# Editing a nanobody against a chordin VWFC domain

The target was a VWFC domain of Xenopus laevis chordin: EGCFFDGDRSWKAAGTRWHPFVPPFGLIKCAICTCKGSTGEVHCEKVTCPKLSCTNPIRANPSDCCKQCP

The starting binder was a nanobody (VHH): EVQLVESGGGVVQPGGSLRLSCAASGFTVGSNAMYWYRQAAGIERELIAAIHFGDLTLYVDSVKGRFTISRDNSENTMYLQMNSLRAEDTGLYYCARVAGGGGRLIFKESAMDSWGQGTLVTVSS

Predicted complex (target, then binder):
């Protein structure tokens, strides 16, 4: 069982999680989608970034949604 | 009845700024995914920015860093702050919404169920 994700027009396996790729925006790293295999529904939500204890957090890659401690 | 009314367009020199408003009635802007499109003369309307669940904001590369989408639930209005305007930003700017977009990412133009009339932005030297 799986879900059809209309954003990239591909099938996703049940229970998978992915960052959606949706033209014209491309890869949306601040969203995470899941396939609800029993219903075939795709549910997406905003990524929740972890709280950090360091004073100078950075993004490992500029395109990352969340910062991390160096 | 759902209505969207854009305003704030005008004539501005390159490098200038404008703030567009999309006043909504018949629904709550904070509960809906909302979108800005623009259309230059002779080309198809293009999606340029969106505001989605959790105030997730999205921009196409051509406007990223220059335009900022936001909304104010107390005024039931979405905004587009446009900075560092260029001649190629000239066009008719529309706001749109899709109904029931809670946990889904919907970006197809055909899925928009409400549109404003458009507000004209002209960037000329």
């Amino acid at each position: 069982e799986g879900c059809f994700f209309d954003g990239d027009r591909s099938w996703k396996a049940a229970g998978t999680r992915w960052h959606p790729f949706v033209p014209p925006f491309g890869l949306i790293k601040c969203a995470i989608c899941t396939c609800k295999g029993s219903t075939g529904e795709v549910h997406c939500e905003k990524v929740t970034c972890p709280k950090l204890s360091c004073t100078n957090p950075i993004r490992a890659n500029p395109s990352d949604c969340c910062k991390q401690c160096p | 009845e759902v209505q969207l009314v854009e305003s704030g367009g005008g004539v501005v020199q390159p490098g200038g700024s404008l703030r567009l408003s999309c006043a909504a009635s018949g629904f709550t802007v904070g509960s809906n995914a909302m979108y800005w499109y623009r259309q230059a003369a002779g080309i198809e309307r293009e999606l340029i920015a969106a505001i989605h669940f959790g105030d997730l904001t999205l921009y196409v590369d051509s406007v990223k860093g220059r335009f900022t989408i936001s909304r104010d639930n107390s005024e039931n209005t979405m905004y587009l702050q446009m900075n560092s305007l260029r001649a190629e930003d000239t066009g008719l700017y529309y706001c749109a919404r899709v109904a029931g977009g809670g946990g889904r990412l919907i970006f197809k133009e055909s899925a928009m169920d409400s549109w404003g009339q458009g507000t004209l932005v002209t960037v000329s030297s």

Residues were numbered sequentially along each chain, not by an antibody scheme. The site combined a hydrophobic chordin loop, carrying Pro20, Val22, Pro24, Phe25 and Ile28, with a strand running from Cys44 to Lys46. The nanobody covered the loop with framework Leu47 and Val60, CDR2 Ala50 and Leu58, and CDR3 Leu105 and Phe107. Its Phe53 lay against the strand, and its Lys108 paired with chordin's Asp6.

All structures and effects on binding came from computational prediction, not from measurement. Each mutant was made from, and compared with, the best design so far, called the parent.

## Mutant 1: His52Ile, Gly100Ser, Lys108Arg

In the nanobody, His52 of CDR2 and Gly100 of CDR3 had no steady contact with chordin. Lys108 formed a salt bridge with target Asp6 but lay near the like charge of target Arg9. Together, the edits were predicted to improve binding, and this mutant became the parent.

Arg108 kept the bridge without the close approach to Arg9, which may have eased repulsion. Elsewhere, binder Phe53 reached target Ala31, and target Lys46 exchanged a hydrogen bond with the backbone of binder Gly54 for a salt bridge with binder Asp55. No single edit could be credited.

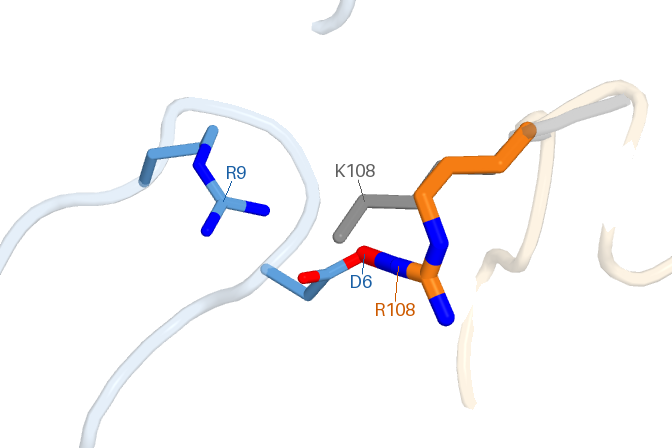
Lys108Arg near target Asp6 and Arg9, with the old side chain gray, the new one orange and target residues blue. Dashes in these pictures mark polar contacts in a single prediction; only those that persist from model to model count as bonds in the text.

## Mutant 2: Phe53Trp, Gly103Arg, Arg108Lys

The parent's Phe53 rested on target Ala31, Cys44, Glu45 and Lys46, Gly103 shared a backbone hydrogen bond with target Cys44, and Arg108 paired with target Asp6. Predicted binding was essentially unchanged, so the parent stayed.

Trp53 kept to the strand but left Ala31, Arg103 only grazed Cys44, and Lys108 again approached target Arg9. The binder's Asp55 bridge gave way to the Gly54 hydrogen bond, and its Leu56 reached target Lys46, gains that perhaps offset the losses.

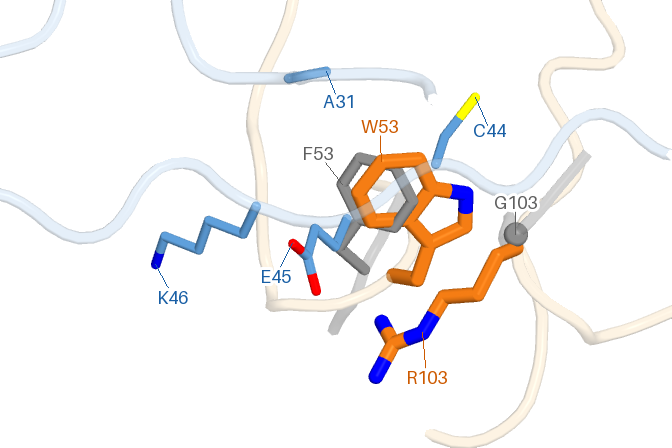
Phe53Trp and Gly103Arg beside target Ala31, Cys44, Glu45 and Lys46.

## Mutant 3: Phe53Trp, Leu105Ile, Ile106Val

The larger ring at the strand came with two CDR3 edits. Leu105 had touched target Phe5, Pro20 and Cys44, while Ile106 had no steady partner. This combination was predicted to impair binding and was dropped.

Trp53 kept the old ring's contacts, and Ile105 traded Phe5 for target Val22. The salt bridges from binder Asp55 and Arg108 both disappeared, a plausible source of the decline.

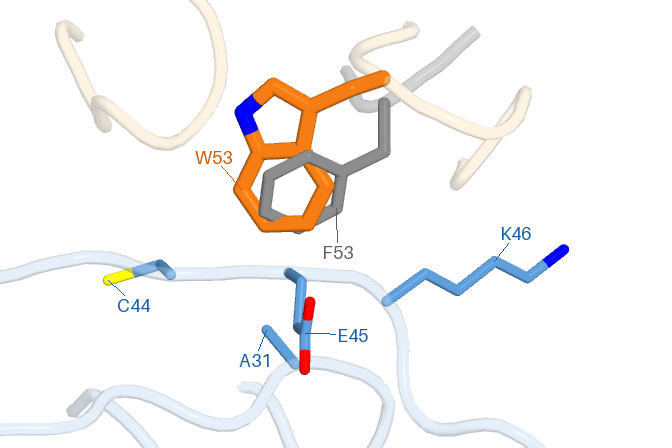
Phe53Trp with target Ala31, Cys44, Glu45 and Lys46.

## Mutant 4: Phe53Trp, Gly102Arg, Leu105Ile

The same edits at binder positions 53 and 105 were joined by one at Gly102, a CDR3 residue that brushed target Cys44. Binding was predicted to stay about level, and the parent was retained.

Arg102 found no steady partner, and Ile105 again exchanged target Phe5 for Val22. The binder lost its Asp55 bridge but kept that of Arg108, which may be why it fared better than mutant 3.

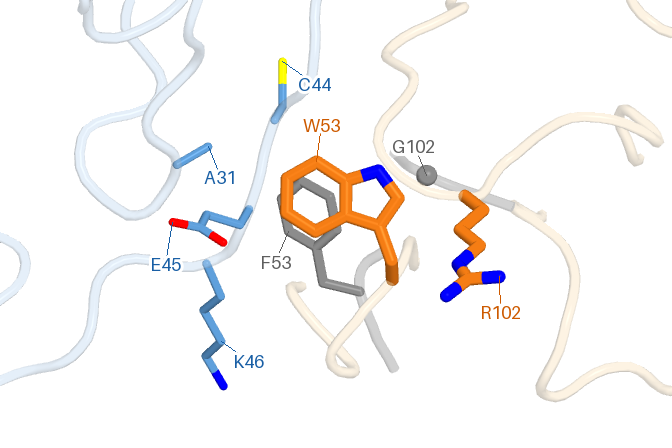
Phe53Trp and Gly102Arg near target Ala31 and Cys44 to Lys46.

## Mutant 5: Phe53Trp, Leu105Ile

Here only the binder's Phe53, on the target strand, and Leu105, against target Phe5, Pro20 and Cys44, were changed. The pair probably impaired predicted binding and was not kept.

Both new side chains preserved the old contacts, and Ile105 added target Val22, but binder Asp55 lost its bridge. Mutant 4 differed only by Arg102, a tentative sign that this arginine helped.

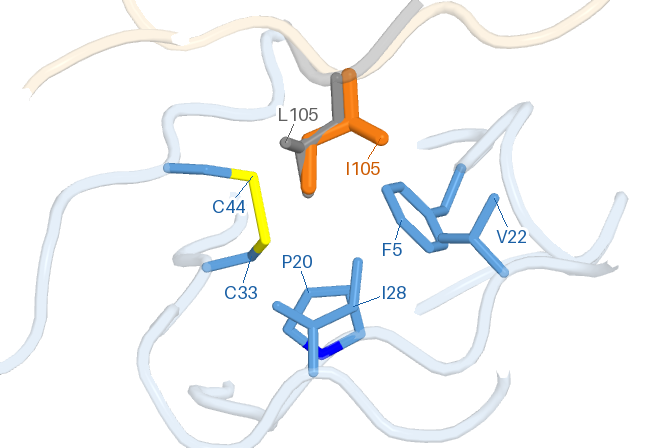
Leu105Ile among target Phe5, Pro20, Val22, Ile28, Cys33 and Cys44.

## Mutant 6: Phe53Trp, Gly102Arg, Ile106Val

Of these binder positions, Phe53 lay on the target strand, Gly102 skimmed it, and Ile106 had no steady contact. The prediction showed no appreciable change in binding, and the parent stood.

Trp53 left target Ala31, Arg102 grazed target His43, and Val106 remained unengaged. Binder Asp55 again lost its bridge as Gly54 regained its hydrogen bond, apparently a tolerable exchange.

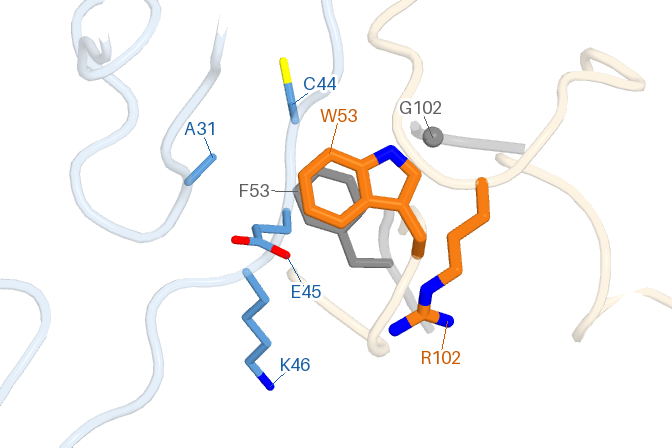
Phe53Trp and Gly102Arg with target Ala31, Cys44, Glu45 and Lys46.

## Mutant 7: Gly103Asn, Leu105Phe

Both binder residues met target Cys44, Gly103 through its backbone and Leu105 through a side chain that also touched target Phe5 and Pro20. The edits were predicted, with some doubt, to impair binding and were discarded.

Asn103 kept the backbone bond. Phe105 spread onto target Val22, Ile28, Ala31 and Cys33, while binder Phe53 lost Ala31. The new ring may have crowded its neighbor, since touching more residues need not mean fitting better.

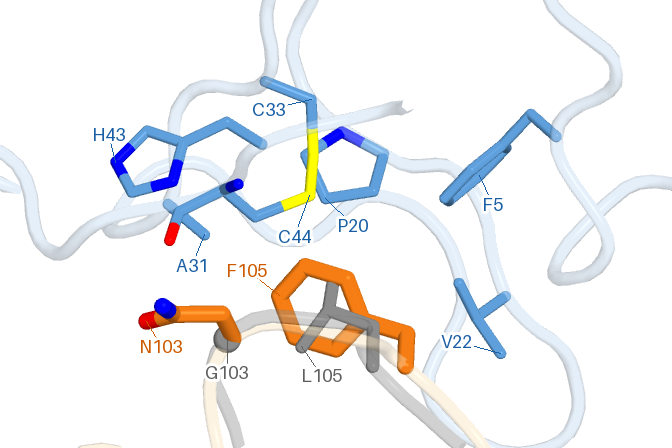
Leu105Phe and Gly103Asn amid target Phe5, Pro20, Val22, Ala31, Cys33, His43 and Cys44.

## Mutant 8: Asn32Ser, Ala33Gln, Gly103Asn

The nanobody's Asn32 and Ala33 sat in CDR1 without steady target contacts, whereas Gly103 bonded to the backbone of target Cys44. Predicted binding hardly moved, leaving the parent in place.

Ser32 and Gln33 stayed uninvolved. Asn103 kept the bond and leaned on target His43, suggesting that glycine was not essential there.

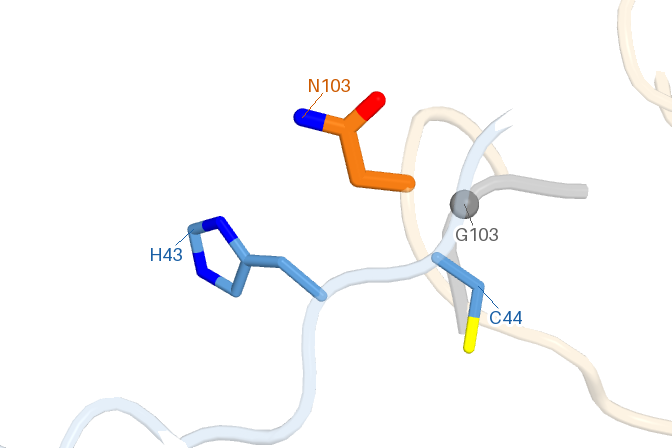
Gly103Asn beside target His43 and Cys44.

## Mutant 9: Gly102Trp, Arg104Met, Arg108Gln

In CDR3, Gly102 and Arg104 lightly touched target Cys44 and Val42, respectively, and Arg108 bridged to target Asp6. These edits were predicted to be roughly neutral for binding and were not carried forward.

Trp102 brushed target His43, Met104 had no steady partner, and uncharged Gln108 only skimmed target Asp6 and Arg9. The contacts did not explain why losing the bridge cost so little.

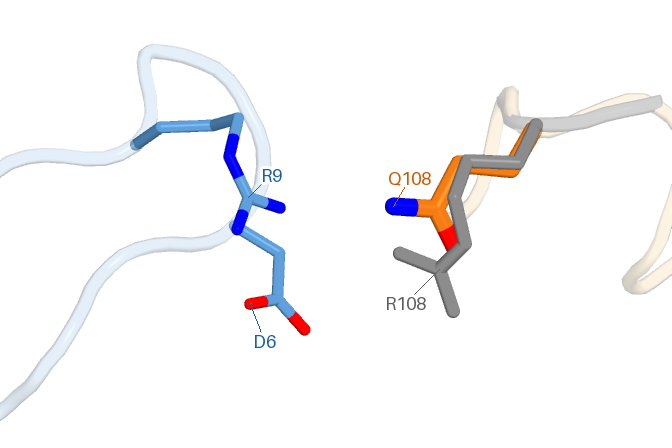
Arg108Gln near target Asp6 and Arg9.

## Mutant 10: Ala33Ser, Phe53Trp, Gly102Arg

The binder's Ala33 had no steady contact, Phe53 covered target Ala31 and the strand, and Gly102 grazed target Cys44. The set was predicted to improve binding slightly, making this the new parent.

Trp53 held the strand without Ala31, and neither Ser33 nor Arg102 engaged chordin steadily. Unlike in earlier Trp53 mutants, binder Asp55 kept its bridge. It also packed against target Lys46, as binder Arg108 did against target Asp6, so snugger charge pairs may have supplied the small gain.

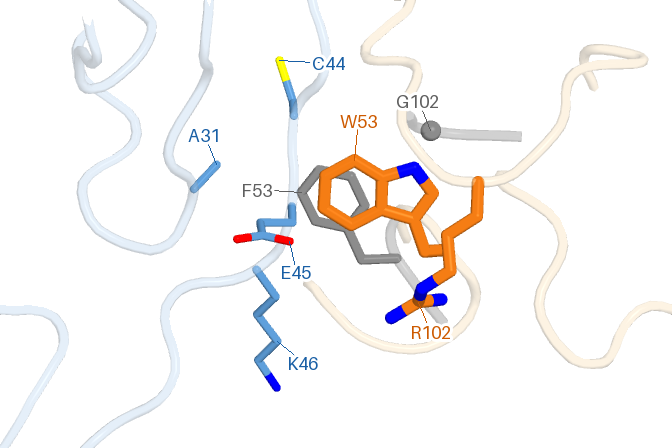
Phe53Trp and Gly102Arg alongside target Ala31 and Cys44 to Lys46.

## Mutant 11: Arg104Asp, Leu105Ile

In the new parent, Arg104 scarcely reached target Glu41, and Leu105 touched target Pro20 and Cys44. Binding was predicted to improve, and both edits passed into the next parent.

Asp104 had no steady contact, but Ile105 added target Phe5 and Ile28. Binder Trp53, Ile106 and Phe107 gained target Ala31, Phe5 and Pro24, respectively, although Gly103 lost its backbone bond. CDR3 seemed to have settled more fully onto the hydrophobic surface. Leu105Ile had brought no gain in mutants 3 to 5, so any benefit from its branched side chain probably depended on Asp104 or other features of this background.

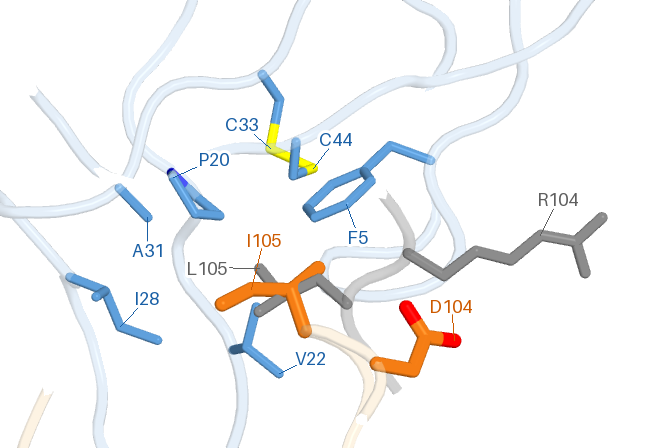
Leu105Ile and Arg104Asp with target residues including Phe5, Pro20, Ile28 and Cys44.

## Mutant 12: Trp53Phe, Gly101Arg, Ile105Leu

The parent's Trp53 covered target Ala31 and the strand, Gly101 in CDR3 had no steady partner, and Ile105 touched target Phe5, Pro20, Ile28 and Cys44. Replacing them was predicted to impair binding, so the parent remained.

Phe53 matched the tryptophan's contacts, and Arg101 stayed unengaged. Leu105 lost Phe5 and Ile28, and binder Ile106 and Phe107 also shed contacts, pointing to looser CDR3 packing as the likely cause.

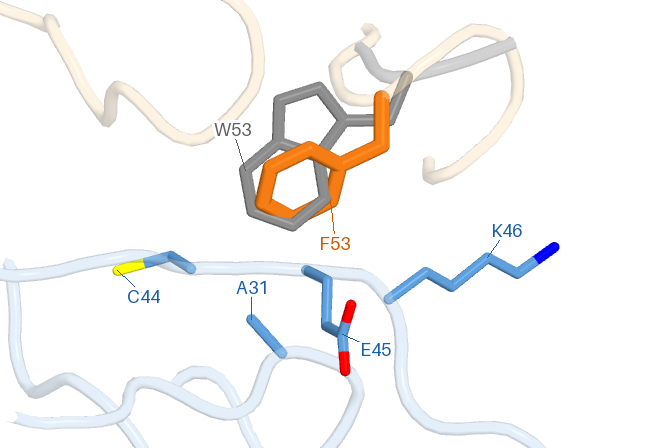
Trp53Phe against target Ala31, Cys44, Glu45 and Lys46.

## Mutant 13: Ile105Leu, Arg108Lys

These edits changed binder Ile105, on the hydrophobic patch, and Arg108, paired with target Asp6. Though chemically conservative, they were predicted to impair binding greatly and were rejected.

Leu105 lost target Ile28, its CDR3 neighbors loosened again, and Lys108 made no steady contact. Weakening the packing and the salt bridge at once may explain the size of the drop.

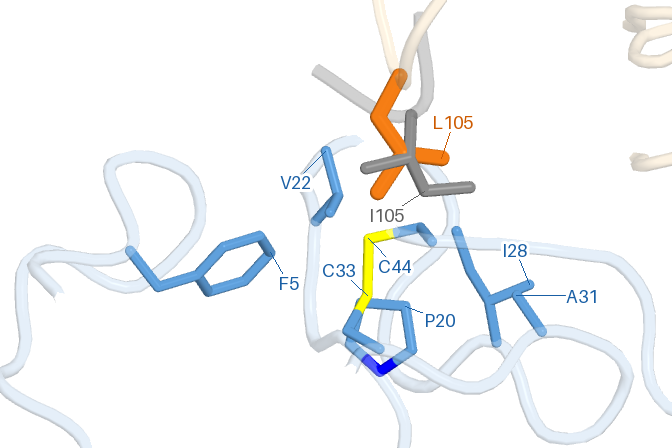
Ile105Leu among target residues including Phe5, Pro20, Ile28 and Cys44.

## Mutant 14: Ala50Val, Leu58Val, Phe107Arg

The binder's Ala50, Leu58 and Phe107 all touched target Phe25. Leu58 also met target Ile28, and Phe107 met target Val22, Pro24 and Ile28. A large impairment of binding was predicted, and the parent was kept.

The valines preserved their positions' contacts, but Arg107 had no steady partner, and binder Ile105 lost target Ile28 and Cys44. Placing a charge where a ring had covered a nonpolar loop was the likeliest cause, though it was not tested alone.

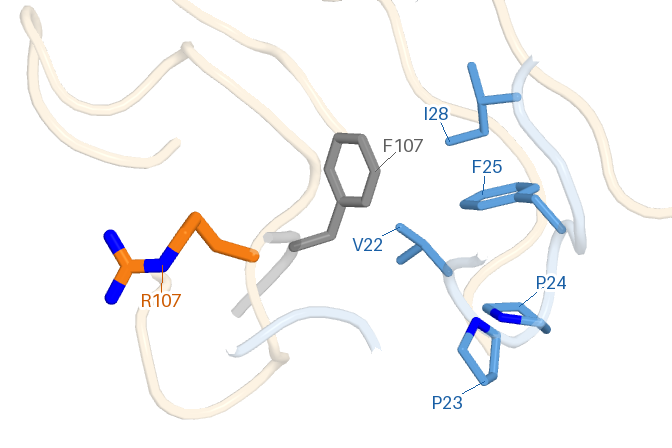
Phe107Arg beside target Val22, Pro23, Pro24, Phe25 and Ile28.

## Mutant 15: Trp53Phe, Arg102Gly, Arg108Lys

In this parent, Trp53 lay on the strand, Arg102 hydrogen-bonded to the backbone of target Cys44, and Arg108 paired with target Asp6. Restoring the starting residues was predicted to impair binding, and the mutant was set aside.

Phe53 kept the ring contacts, Gly102 lost the hydrogen bond, and Lys108 held the bridge but neared target Arg9. CDR3 packing thinned even with Ile105 present, suggesting that the replaced residues had helped to position the loop.

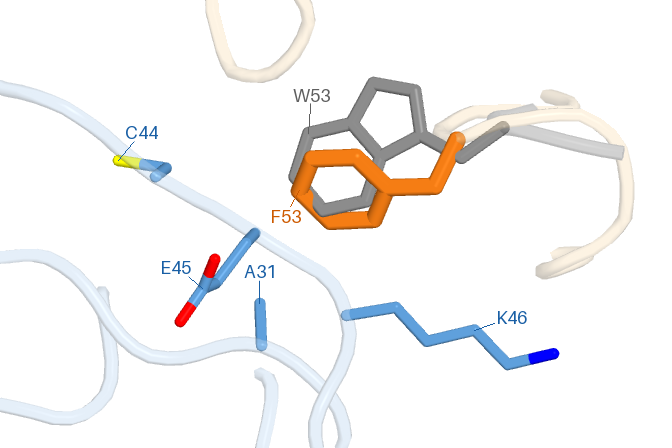
Trp53Phe near target Ala31 and Cys44 to Lys46.

## Mutant 16: Asp55Asn, Leu56Met, Ile105Leu

In CDR2, Asp55 bridged to target Lys46 and Leu56 touched target Cys30, while CDR3 Ile105 sat on the hydrophobic patch. The edits were predicted to impair binding severely and went no further.

Asn55 offered Lys46 only a hydrogen bond, and Met56 touched both Cys30 and Lys46. Leu105 lost target Phe5 and Ile28. As in mutant 13, a lost charge pair probably compounded poorer packing.

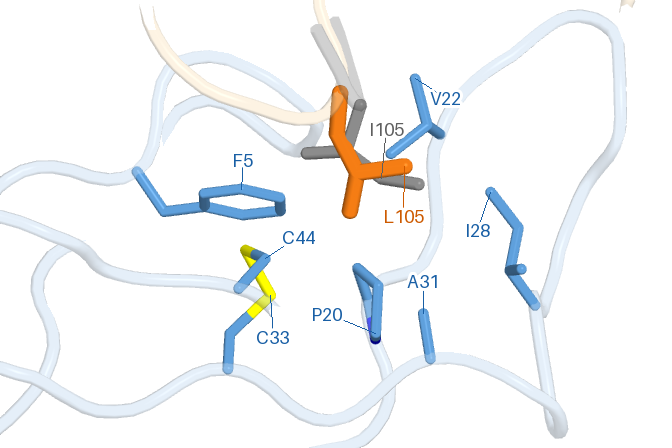
Ile105Leu with target Phe5, Pro20, Ile28, Cys44 and their neighbors.

## Mutant 17: Gly103Asn, Ile105Leu, Arg108Lys

The parent's Gly103 had no steady contact, Ile105 lay on the hydrophobic patch, and Arg108 paired with target Asp6. Predicted binding was impaired, so the parent held.

Asn103 hydrogen-bonded to target His43, but Leu105 again lost target Phe5 and Ile28. Lys108 kept the bridge this time, perhaps explaining a milder decline than in mutant 13.

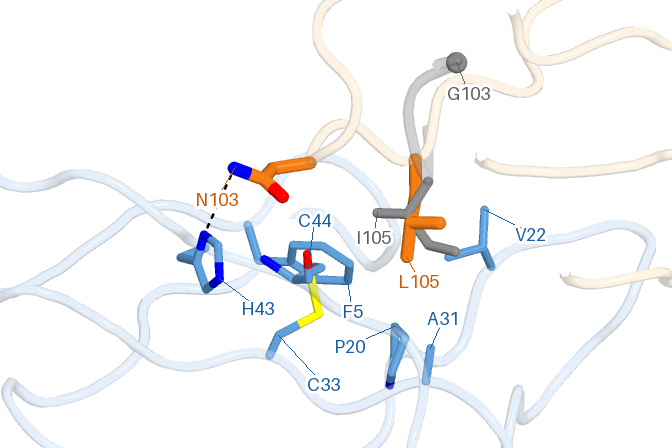
Ile105Leu and Gly103Asn near target residues including Phe5, Pro20, His43 and Cys44.

## Mutant 18: Asp55Tyr, Leu58Met

The binder's Asp55 paired with target Lys46, and Leu58 rested on target Phe25 and Ile28. Changing both was predicted to impair binding sharply, and neither edit was adopted.

Tyr55 lay against Lys46 without a matching charge. Met58 kept the leucine's contacts, yet binder Ile105 lost target Phe5, Pro20 and Ile28. The CDR2 edits may therefore have shifted how the whole nanobody sat.

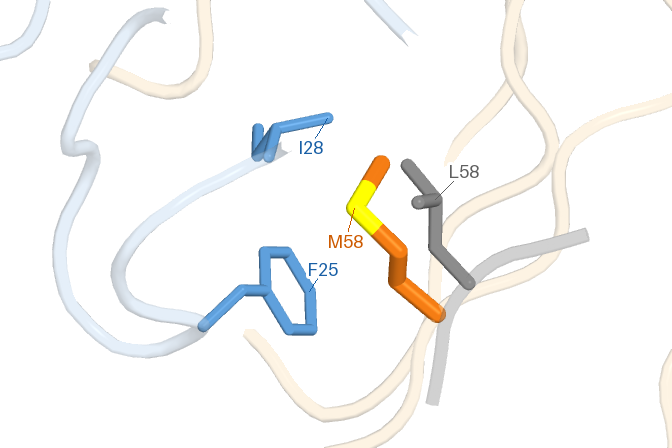
Leu58Met beside target Phe25 and Ile28.

## The final design and what the target favored

The best design was mutant 11: EVQLVESGGGVVQPGGSLRLSCAASGFTVGSNSMYWYRQAAGIERELIAAIIWGDLTLYVDSVKGRFTISRDNSENTMYLQMNSLRAEDTGLYYCARVASGRGDIIFRESAMDSWGQGTLVTVSS

It carried Ala33Ser, His52Ile, Phe53Trp, Gly100Ser, Gly102Arg, Arg104Asp, Leu105Ile and Lys108Arg. It was predicted to bind far better than the starting nanobody, with moderate confidence in the modelled interface.

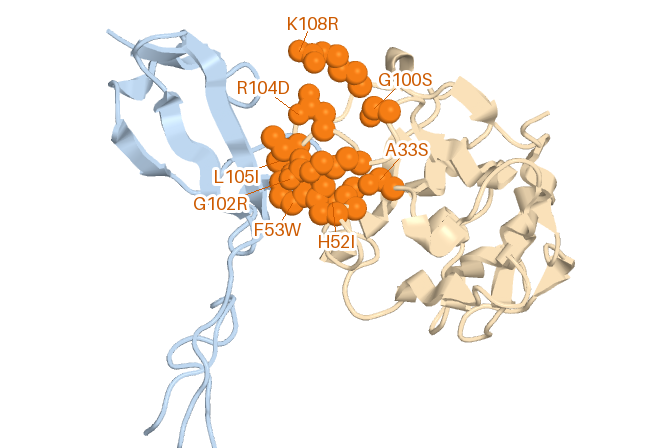
The final complex, with chordin pale blue, the nanobody pale orange and side chains that differ from the start as orange spheres.

The predictions favored a hydrophobic center flanked by charge pairs. The binder's Ile105, Ile106 and Phe107 covered target Phe5 and the loop from Pro20 to Ile28, while its nonpolar Leu47, Ala50, Leu58 and Val60 surrounded target Phe25. An aromatic ring at binder position 53 lay along the target strand, whose backbone accepted a hydrogen bond from binder Arg102. On the flanks, an acid at binder position 55 suited target Lys46, and arginine at 108 suited target Asp6.

Because edits always came in groups, these preferences were inferences. The predictions argued against a charge at binder position 107, a neutral residue at 55, a return to leucine at 105 in the final background and, less firmly, phenylalanine there. The most consistent thing to avoid was looser CDR3 packing, especially together with a broken salt bridge.